The target is a putative nucleotidyltransferase substrate binding domain-containing protein from Meiothermus.

Target sequence, possibly a single domain: MARSALVWTPPLGLLGRIHWEDGRVNLKKGGIAAIVGLARVYALEAGSLARPTLERLRAATQARLLPPGEAEDLSEAFLFLSQLRLRHQLTALLRNQTLSNRVAQAALSPREQQMLRQVFLLIRRAQHNLAARFRLQA

Starting antibody Fv, numbered sequentially along each chain: VH: QVQLVQSGAEVKKPGASVKVSCKASGYDFEVHAINWVRQAPGQGLEWMGLIFFSDGSTNYAQKLQGRVTMTTDTSTSTAYMELRSLRSDDTAVYYCARKYLRLAFEYWGQGTLVTVSS VL: DIQMTQSPSSLSASVGDRVTITCKASQNIGNYVGWYQQKPGKAPKRLIYSASNLQSGVPSRFSGSGSGTEFTLTISNLQPEDFATYYCQQNDDDYYTFGQGTKLEIK

Predicted structure:
Amino acid sequence: MARSALVWTPPLGLLGRIHWEDGRVNLKKGGIAAIVGLARVYALEAGSLARPTLERLRAATQARLLPPGEAEDLSEAFLFLSQLRLRHQLTALLRNQTLSNRVAQAALSPREQQMLRQVFLLIRRAQHNLAARFRLQA
Amino acid sequence: QVQLVQSGAEVKKPGASVKVSCKASGYDFEVHAINWVRQAPGQGLEWMGLIFFSDGSTNYAQKLQGRVTMTTDTSTSTAYMELRSLRSDDTAVYYCARKYLRLAFEYWGQGTLVTVSS
Amino acid sequence: DIQMTQSPSSLSASVGDRVTITCKASQNIGNYVGWYQQKPGKAPKRLIYSASNLQSGVPSRFSGSGSGTEFTLTISNLQPEDFATYYCQQNDDDYYTFGQGTKLEIK
Repeated sequence: MARSALVWTPPLGLLGRIHWEDGRVNLKKGGIAAIVGLARVYALEAGSLARPTLERLRAATQARLLPPGEAEDLSEAFLFLSQLRLRHQLTALLRNQTLSNRVAQAALSPREQQMLRQVFLLIRRAQHNLAARFRLQA
Repeated sequence: QVQLVQSGAEVKKPGASVKVSCKASGYDFEVHAINWVRQAPGQGLEWMGLIFFSDGSTNYAQKLQGRVTMTTDTSTSTAYMELRSLRSDDTAVYYCARKYLRLAFEYWGQGTLVTVSS
Repeated sequence: DIQMTQSPSSLSASVGDRVTITCKASQNIGNYVGWYQQKPGKAPKRLIYSASNLQSGVPSRFSGSGSGTEFTLTISNLQPEDFATYYCQQNDDDYYTFGQGTKLEIK
């Protein structure tokens, strides 16, 4: 239940830099799926029947379980990751390549790499906050 | 609650430098960038640049390249903006502001008046 | 740099009026526009983020719309406290440029 939001931690290494595996990073594990899990746990605690991730984050704010600023940030992070994954998968489809959740570092602009780092830092912070709120051990 | 508290007003002569501080308080700001914005008397808002607490990386407005330096002290949760070779048209109120990704600036400091006069 | 062109530069209106402020971007910026209110001697206050999302605590008479290159801030049923200067800002690029501002004055 609540532990499901903590299954995949963001791919951050030393000094909070992205840990690239074979020059790639997974946008789903530790990214999109982590935010989906966080939103689900908070929505359940709020007693909300909302299913879309963004509506779940809004419900959590309305129930005062999640500060409005953190909900805004998680919502923007979710949209950024979703847009980046969609672009990557569309590019792969157009090139007749296997679809994947892994994106190459070389396929990201320096700005996109910085934004992705900010997203993973936020998810790590949010998973820590959730664990502390519900007295969970990672 | 997130708060940005800036250093006090300064009076400088042309050619000098000024260093304005912005102390962040609240829970966790490693994720966010601190942006600097200035406003000359009777004028609009001008973005100057940003810095990240997490790694100290910066991005400066093109017209200020070479004259501005932004730094952080993570032990005190403080960001700094230094503007060198001051001119009278650098007279402005200088603001720090917090930003996440493509969101607009959600929290602003109270502003620091810097007056450059001979 | 992305240029943000804001119009009008000033506007006179009465309490109860509906006003619209327009901002044009020099290139497509999606919906990454913020709107700020600034009163004399004070820091700007965020009203709208991502073109249409209202900041918590901002009255519902404020609304934002637009995408791509053209954006609007609409204030319905103007109140005395709404007379201020308004700025748009692009948030899509590495350089976060502001519109020139619109001073909203009481008629």

All structures and outcomes here are computed, with each verdict resting on a score for the predicted interface and none on an experiment.

## Trial 1: heavy 54, light 94

Changing heavy serine 54 to lysine and light aspartate 94 to isoleucine is predicted to be severely damaging. In the starting design, the first reference, Ser54 hydrogen-bonds to target Arg117 and Asp94 forms a salt bridge with target Arg111. The variant cannot be placed reliably. Lysine beside arginine may be repelled, and isoleucine cannot pair with a charge, but their effects are inseparable here.

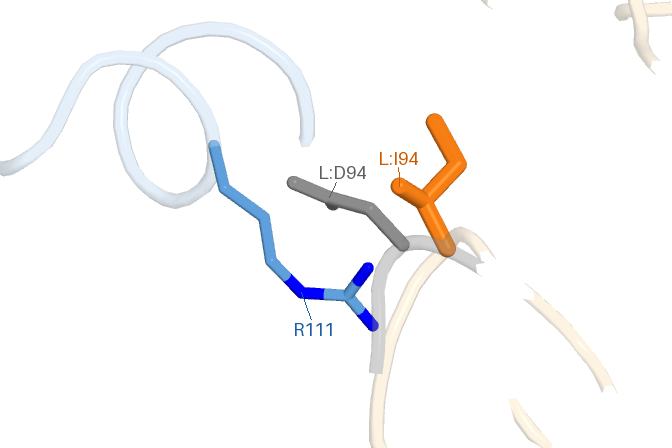
Light aspartate 94 to isoleucine, laid onto the earlier pose beside target Arg111, with the old side chain gray, the new orange and target residues blue. These views use one predicted model apiece and draw its polar contacts as dashes; a bond that most other predictions lack is treated as absent in the text.

## Trial 2: heavy 103 and 106

With heavy leucine 103 to glutamate and glutamate 106 to tyrosine, the design scores far below the reference. Both sit in CDR-H3, Leu103 against target Glu72 and Glu76, and Glu106 near Glu72 and Asp73. No dependable pose emerges. One acid leaves this negative patch, but another arrives in a position of direct contact, a plausible source of repulsion.

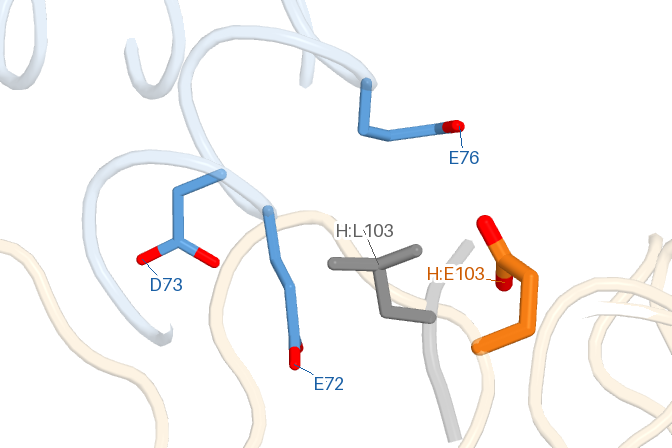
Heavy leucine 103 to glutamate, laid onto the earlier pose near target Glu72, Asp73 and Glu76.

## Trial 3: heavy 52 and 100

Heavy phenylalanine 52 to asparagine, together with tyrosine 100 to phenylalanine, is predicted to be advantageous. In CDR-H2, a ring resting on target Gln114 and Gln118 gives way to a hydrogen bond with Gln118. In CDR-H3, Phe100 loses tyrosine's hydrogen bond to the Gln118 backbone but adds Ala77 and Val119 to its contacts with Asp73, Gln118 and Leu122. A nonpolar ring may settle better between these helical segments, though either change could be responsible. The variant becomes the reference.

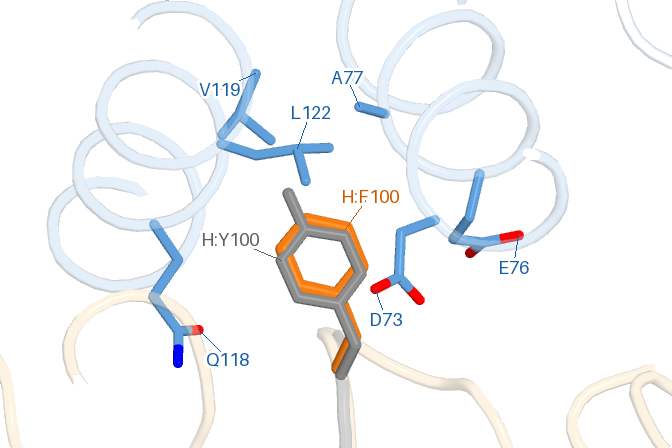
Heavy tyrosine 100 to phenylalanine among target Asp73, Glu76, Ala77, Gln118, Val119 and Leu122.

## Trial 4: heavy 52, light 92

The pairing of heavy asparagine 52 to serine with light aspartate 92 to glycine is inferior by the score. Asn52's hydrogen bond to target Gln118 and Asp92's backbone bond to target Arg111 both disappear, and the antibody docks differently. Serine may be too short, or glycine may loosen CDR-L3.

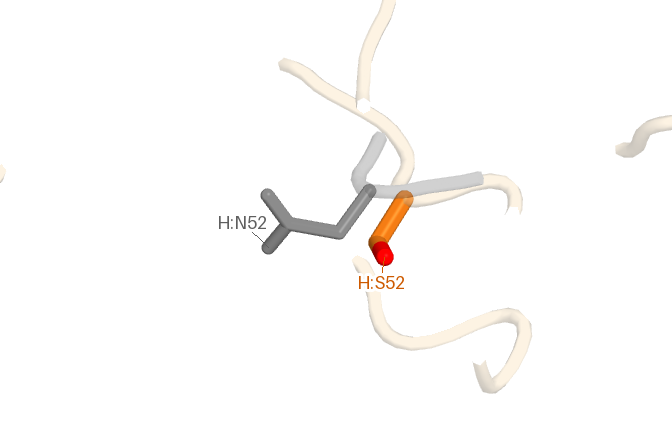
Heavy asparagine 52 to serine, with the old binder laid onto the new pose and no target residue close enough to draw.

## Trial 5: heavy 31 and 102

Heavy valine 31 to leucine and arginine 102 to tryptophan leave the design scoring far below the reference. Val31, in CDR-H1, lies against target Leu121 and Leu122, while Arg102 touches Met115 near the like charge of Arg111. The variant's placement is uncertain. Both replacements are bulkier, so crowding is a possible cause.

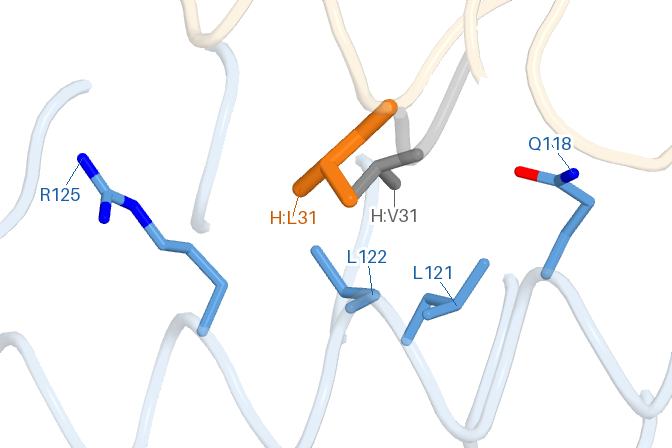
Heavy valine 31 to leucine near target Gln118, Leu121, Leu122 and Arg125.

## Trial 6: heavy 32 and 99

Changing heavy histidine 32 to tyrosine and lysine 99 to glycine is superior by the score. Tyr32 keeps histidine's hydrogen bond to target Asp73 and also leans against that residue. Position 99 has no lasting contact in either form, though glycine could let CDR-H3 adjust. Elsewhere, heavy Val31's backbone bonds to target Gln118, and light Tyr32 to target Gln83. Both changes enter the reference, with the credit unresolved.

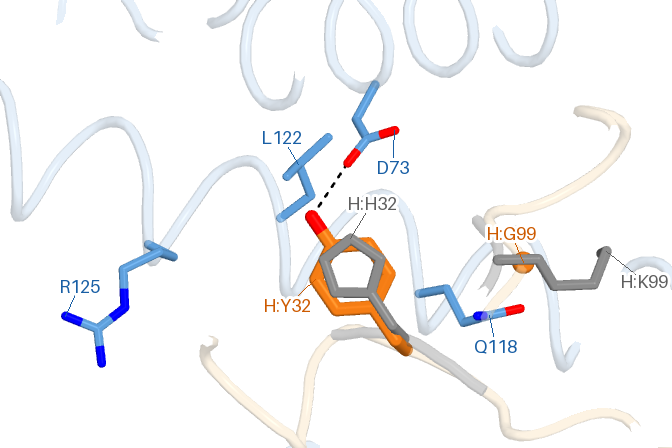
Heavy histidine 32 to tyrosine and lysine 99 to glycine, with target Asp73, Gln118, Leu122 and Arg125.

## Trial 7: heavy 52 and 100

Heavy asparagine 52 to threonine and phenylalanine 100 to leucine are predicted to be tolerated. Asn52 by now only grazes target Gln114 and Gln118, so threonine's lack of contact probably costs little. Leu100 retains only Asp73 and Gln118 of the ring's broad footprint, while neighboring Leu101 picks up target Ala77. The ring appears dispensable, but the reference stands.

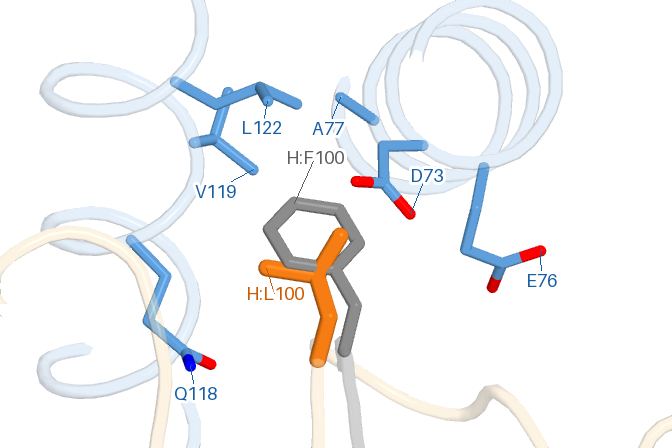
Heavy phenylalanine 100 to leucine among target Asp73, Glu76, Ala77, Gln118, Val119 and Leu122.

## Trial 8: heavy 52 and 106

A variant with heavy asparagine 52 to phenylalanine and glutamate 106 to aspartate scores about level with the reference. The restored ring covers target Gln114 and Gln118, and the shorter acid withdraws from target Glu72. Both look helpful, but lost contacts, including heavy Leu103's with Glu72, may offset them. Neither change is kept.

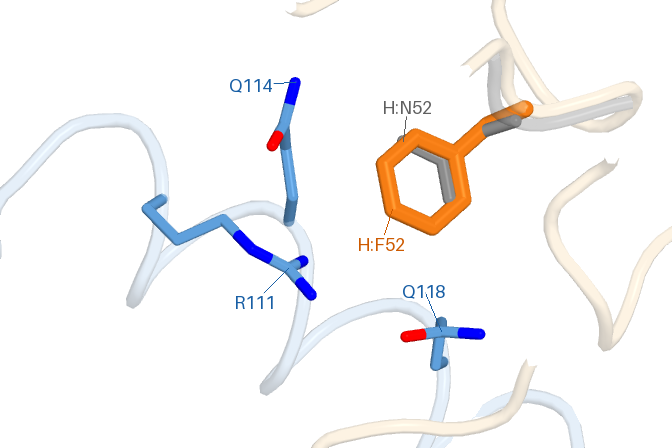
Heavy asparagine 52 to phenylalanine near target Arg111, Gln114 and Gln118.

## Trial 9: heavy 32 and 102

Heavy tyrosine 32 to aspartate, combined with arginine 102 to lysine, is predicted to be highly damaging. In this reference, Tyr32 bonds to target Asp73, and Arg102 lies along Phe80, pairing with Glu76 and hydrogen-bonding to Gln83. The variant finds no convincing pose. Aspartate would face another acid, while lysine preserves the charge but lacks arginine's flat, multiply bonding tip. Either could matter.

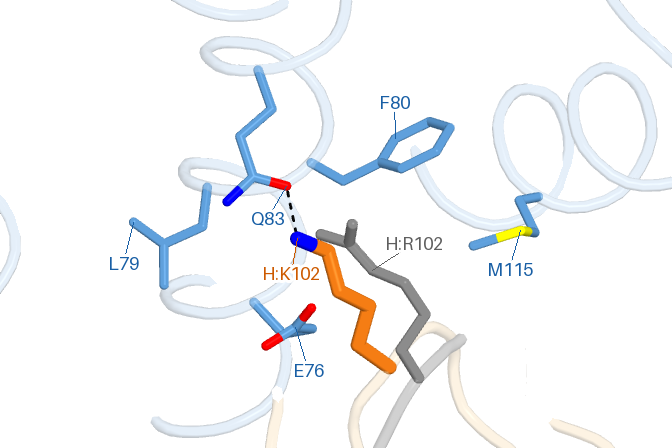
Heavy arginine 102 to lysine near target Glu76, Leu79, Phe80, Gln83 and Met115.

## Trial 10: heavy 29 and 33

With heavy phenylalanine 29 to isoleucine and alanine 33 to serine, the design scores above the reference and replaces it. Position 29 has no consistent target contact, and position 33 only brushes Gln118, before and after. These contacts do not explain the gain. The CDR-H1 changes may act indirectly, since heavy Leu101 gains contact with target Ala77 and a backbone hydrogen bond to Gln118.

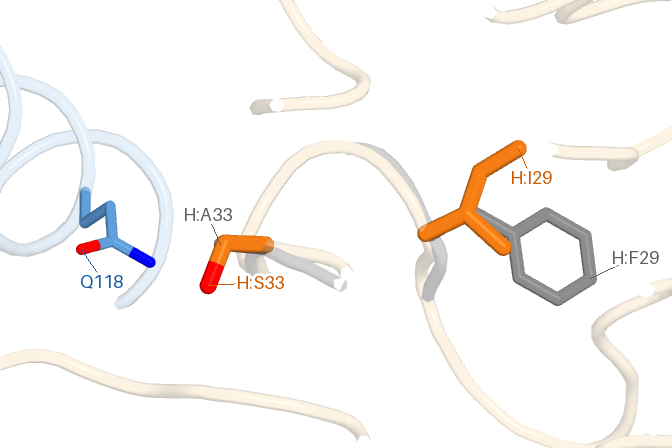
Heavy alanine 33 to serine and phenylalanine 29 to isoleucine, with target Gln118.

## Trial 11: heavy 52, light 30

Heavy asparagine 52 to phenylalanine and light glycine 30 to asparagine are neutral by the score. Light position 30, in CDR-L1, stays off the target. Phe52 again fits against target Gln114 and Gln118 without evident reward, so the reference is unchanged.

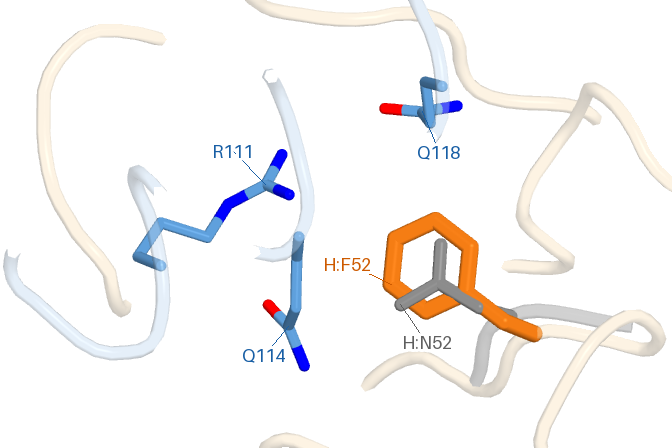
Heavy asparagine 52 to phenylalanine beside target Arg111, Gln114 and Gln118.

## Trial 12: heavy 32 and 52

Changing heavy tyrosine 32 to histidine and asparagine 52 to leucine is predicted to be tolerated, and the reference remains. Histidine gives up the close packing on target Asp73 but preserves the hydrogen bond, while leucine contacts Gln114 and Gln118. This suggests that the bond matters more than which ring supplies it.

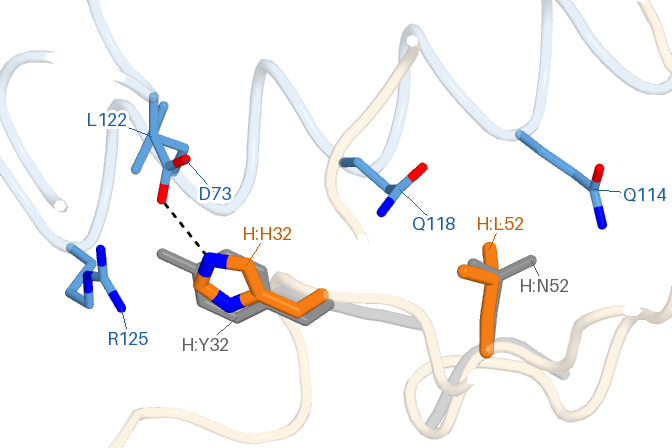
Heavy tyrosine 32 to histidine and asparagine 52 to leucine, with target Asp73, Gln114, Gln118, Leu122 and Arg125.

## Trial 13: heavy 32 and 54

Heavy tyrosine 32 to valine with serine 54 to arginine is far inferior by the score. Valine cannot maintain the bond to target Asp73. Ser54 skirts target Leu15, Arg117 and Leu121, but in the shifted pose Arg54 instead grazes target Leu54, Glu72, Ser75 and Leu79. Heavy Asp28 also loses its salt bridge with target Arg125. As with lysine earlier, repulsion from Arg117 may contribute.

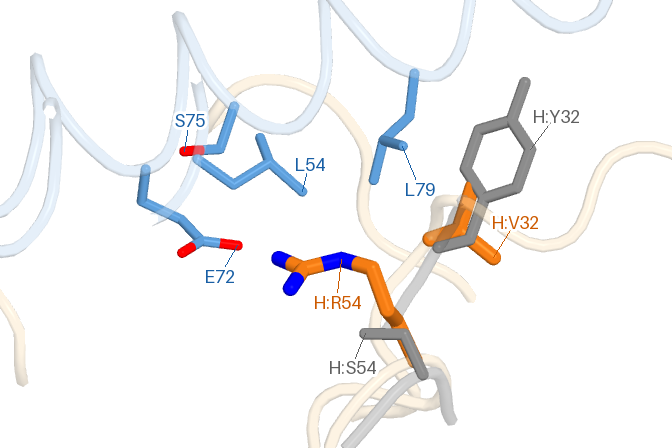
Heavy serine 54 to arginine and tyrosine 32 to valine, with the old binder laid onto the new pose near target Leu54, Glu72, Ser75 and Leu79.

## Trial 14: heavy 103 and 106

Heavy leucine 103 to valine and glutamate 106 to aspartate score much the same as the reference and are not adopted. Valine keeps contact with target Glu76 but loses Glu72, and Asp106 remains near Glu72's like charge. Shortening seems acceptable when neither charge changes.

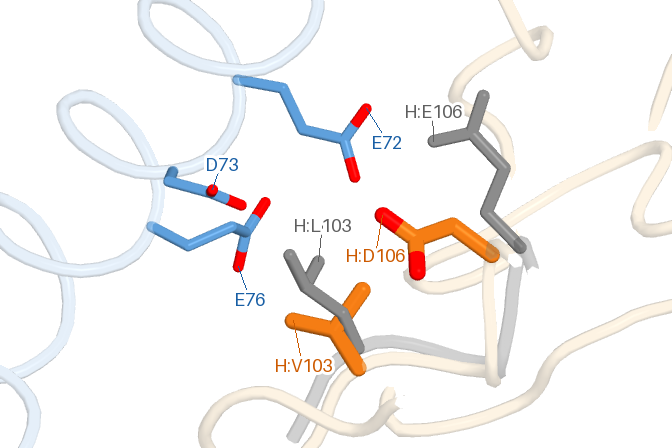
Heavy leucine 103 to valine and glutamate 106 to aspartate near target Glu72, Asp73 and Glu76.

## The final design

The best design comes from trial 10 and scores far above the start, with a confidently predicted interface. Its new residues, all heavy, are Ile29, Tyr32, Ser33, Asn52, Gly99 and Phe100.

Final sequence: VH: QVQLVQSGAEVKKPGASVKVSCKASGYDIEVYSINWVRQAPGQGLEWMGLINFSDGSTNYAQKLQGRVTMTTDTSTSTAYMELRSLRSDDTAVYYCARGFLRLAFEYWGQGTLVTVSS VL: DIQMTQSPSSLSASVGDRVTITCKASQNIGNYVGWYQQKPGKAPKRLIYSASNLQSGVPSRFSGSGSGTEFTLTISNLQPEDFATYYCQQNDDDYYTFGQGTKLEIK

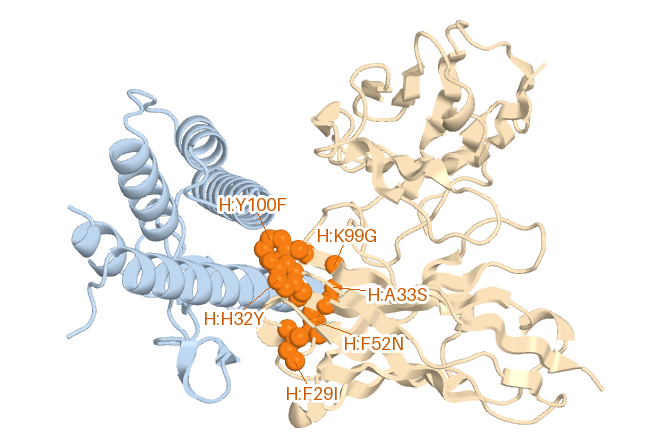
The whole final complex, with the target pale blue, the binder pale orange and side chains that differ from the start as orange spheres.

The predictions favor a nonpolar center against the target's helices. Heavy Phe100, or leucine there, meets Asp73 and Gln118; heavy Leu101 reaches Ala77, Phe80, Met115 and Val119; and heavy Val31 covers Leu121 and Leu122. Heavy 32 suits a ring that hydrogen-bonds to Asp73, and heavy 103 suits leucine or valine. Heavy 52 accepts varied side chains, although the serine variant scores lower.

Around this center, the favored designs keep complementary charges: heavy Asp28, Glu30 and Asp55 face target Arg125, Arg124 and Arg117, light Asp94 lies against target Arg111, and light Arg46 pairs with target Glu72. The predictions argue against positive charge at heavy 54, acids at heavy 32 or 103, and replacing heavy Val31 or Arg102, though each warning rests on paired changes.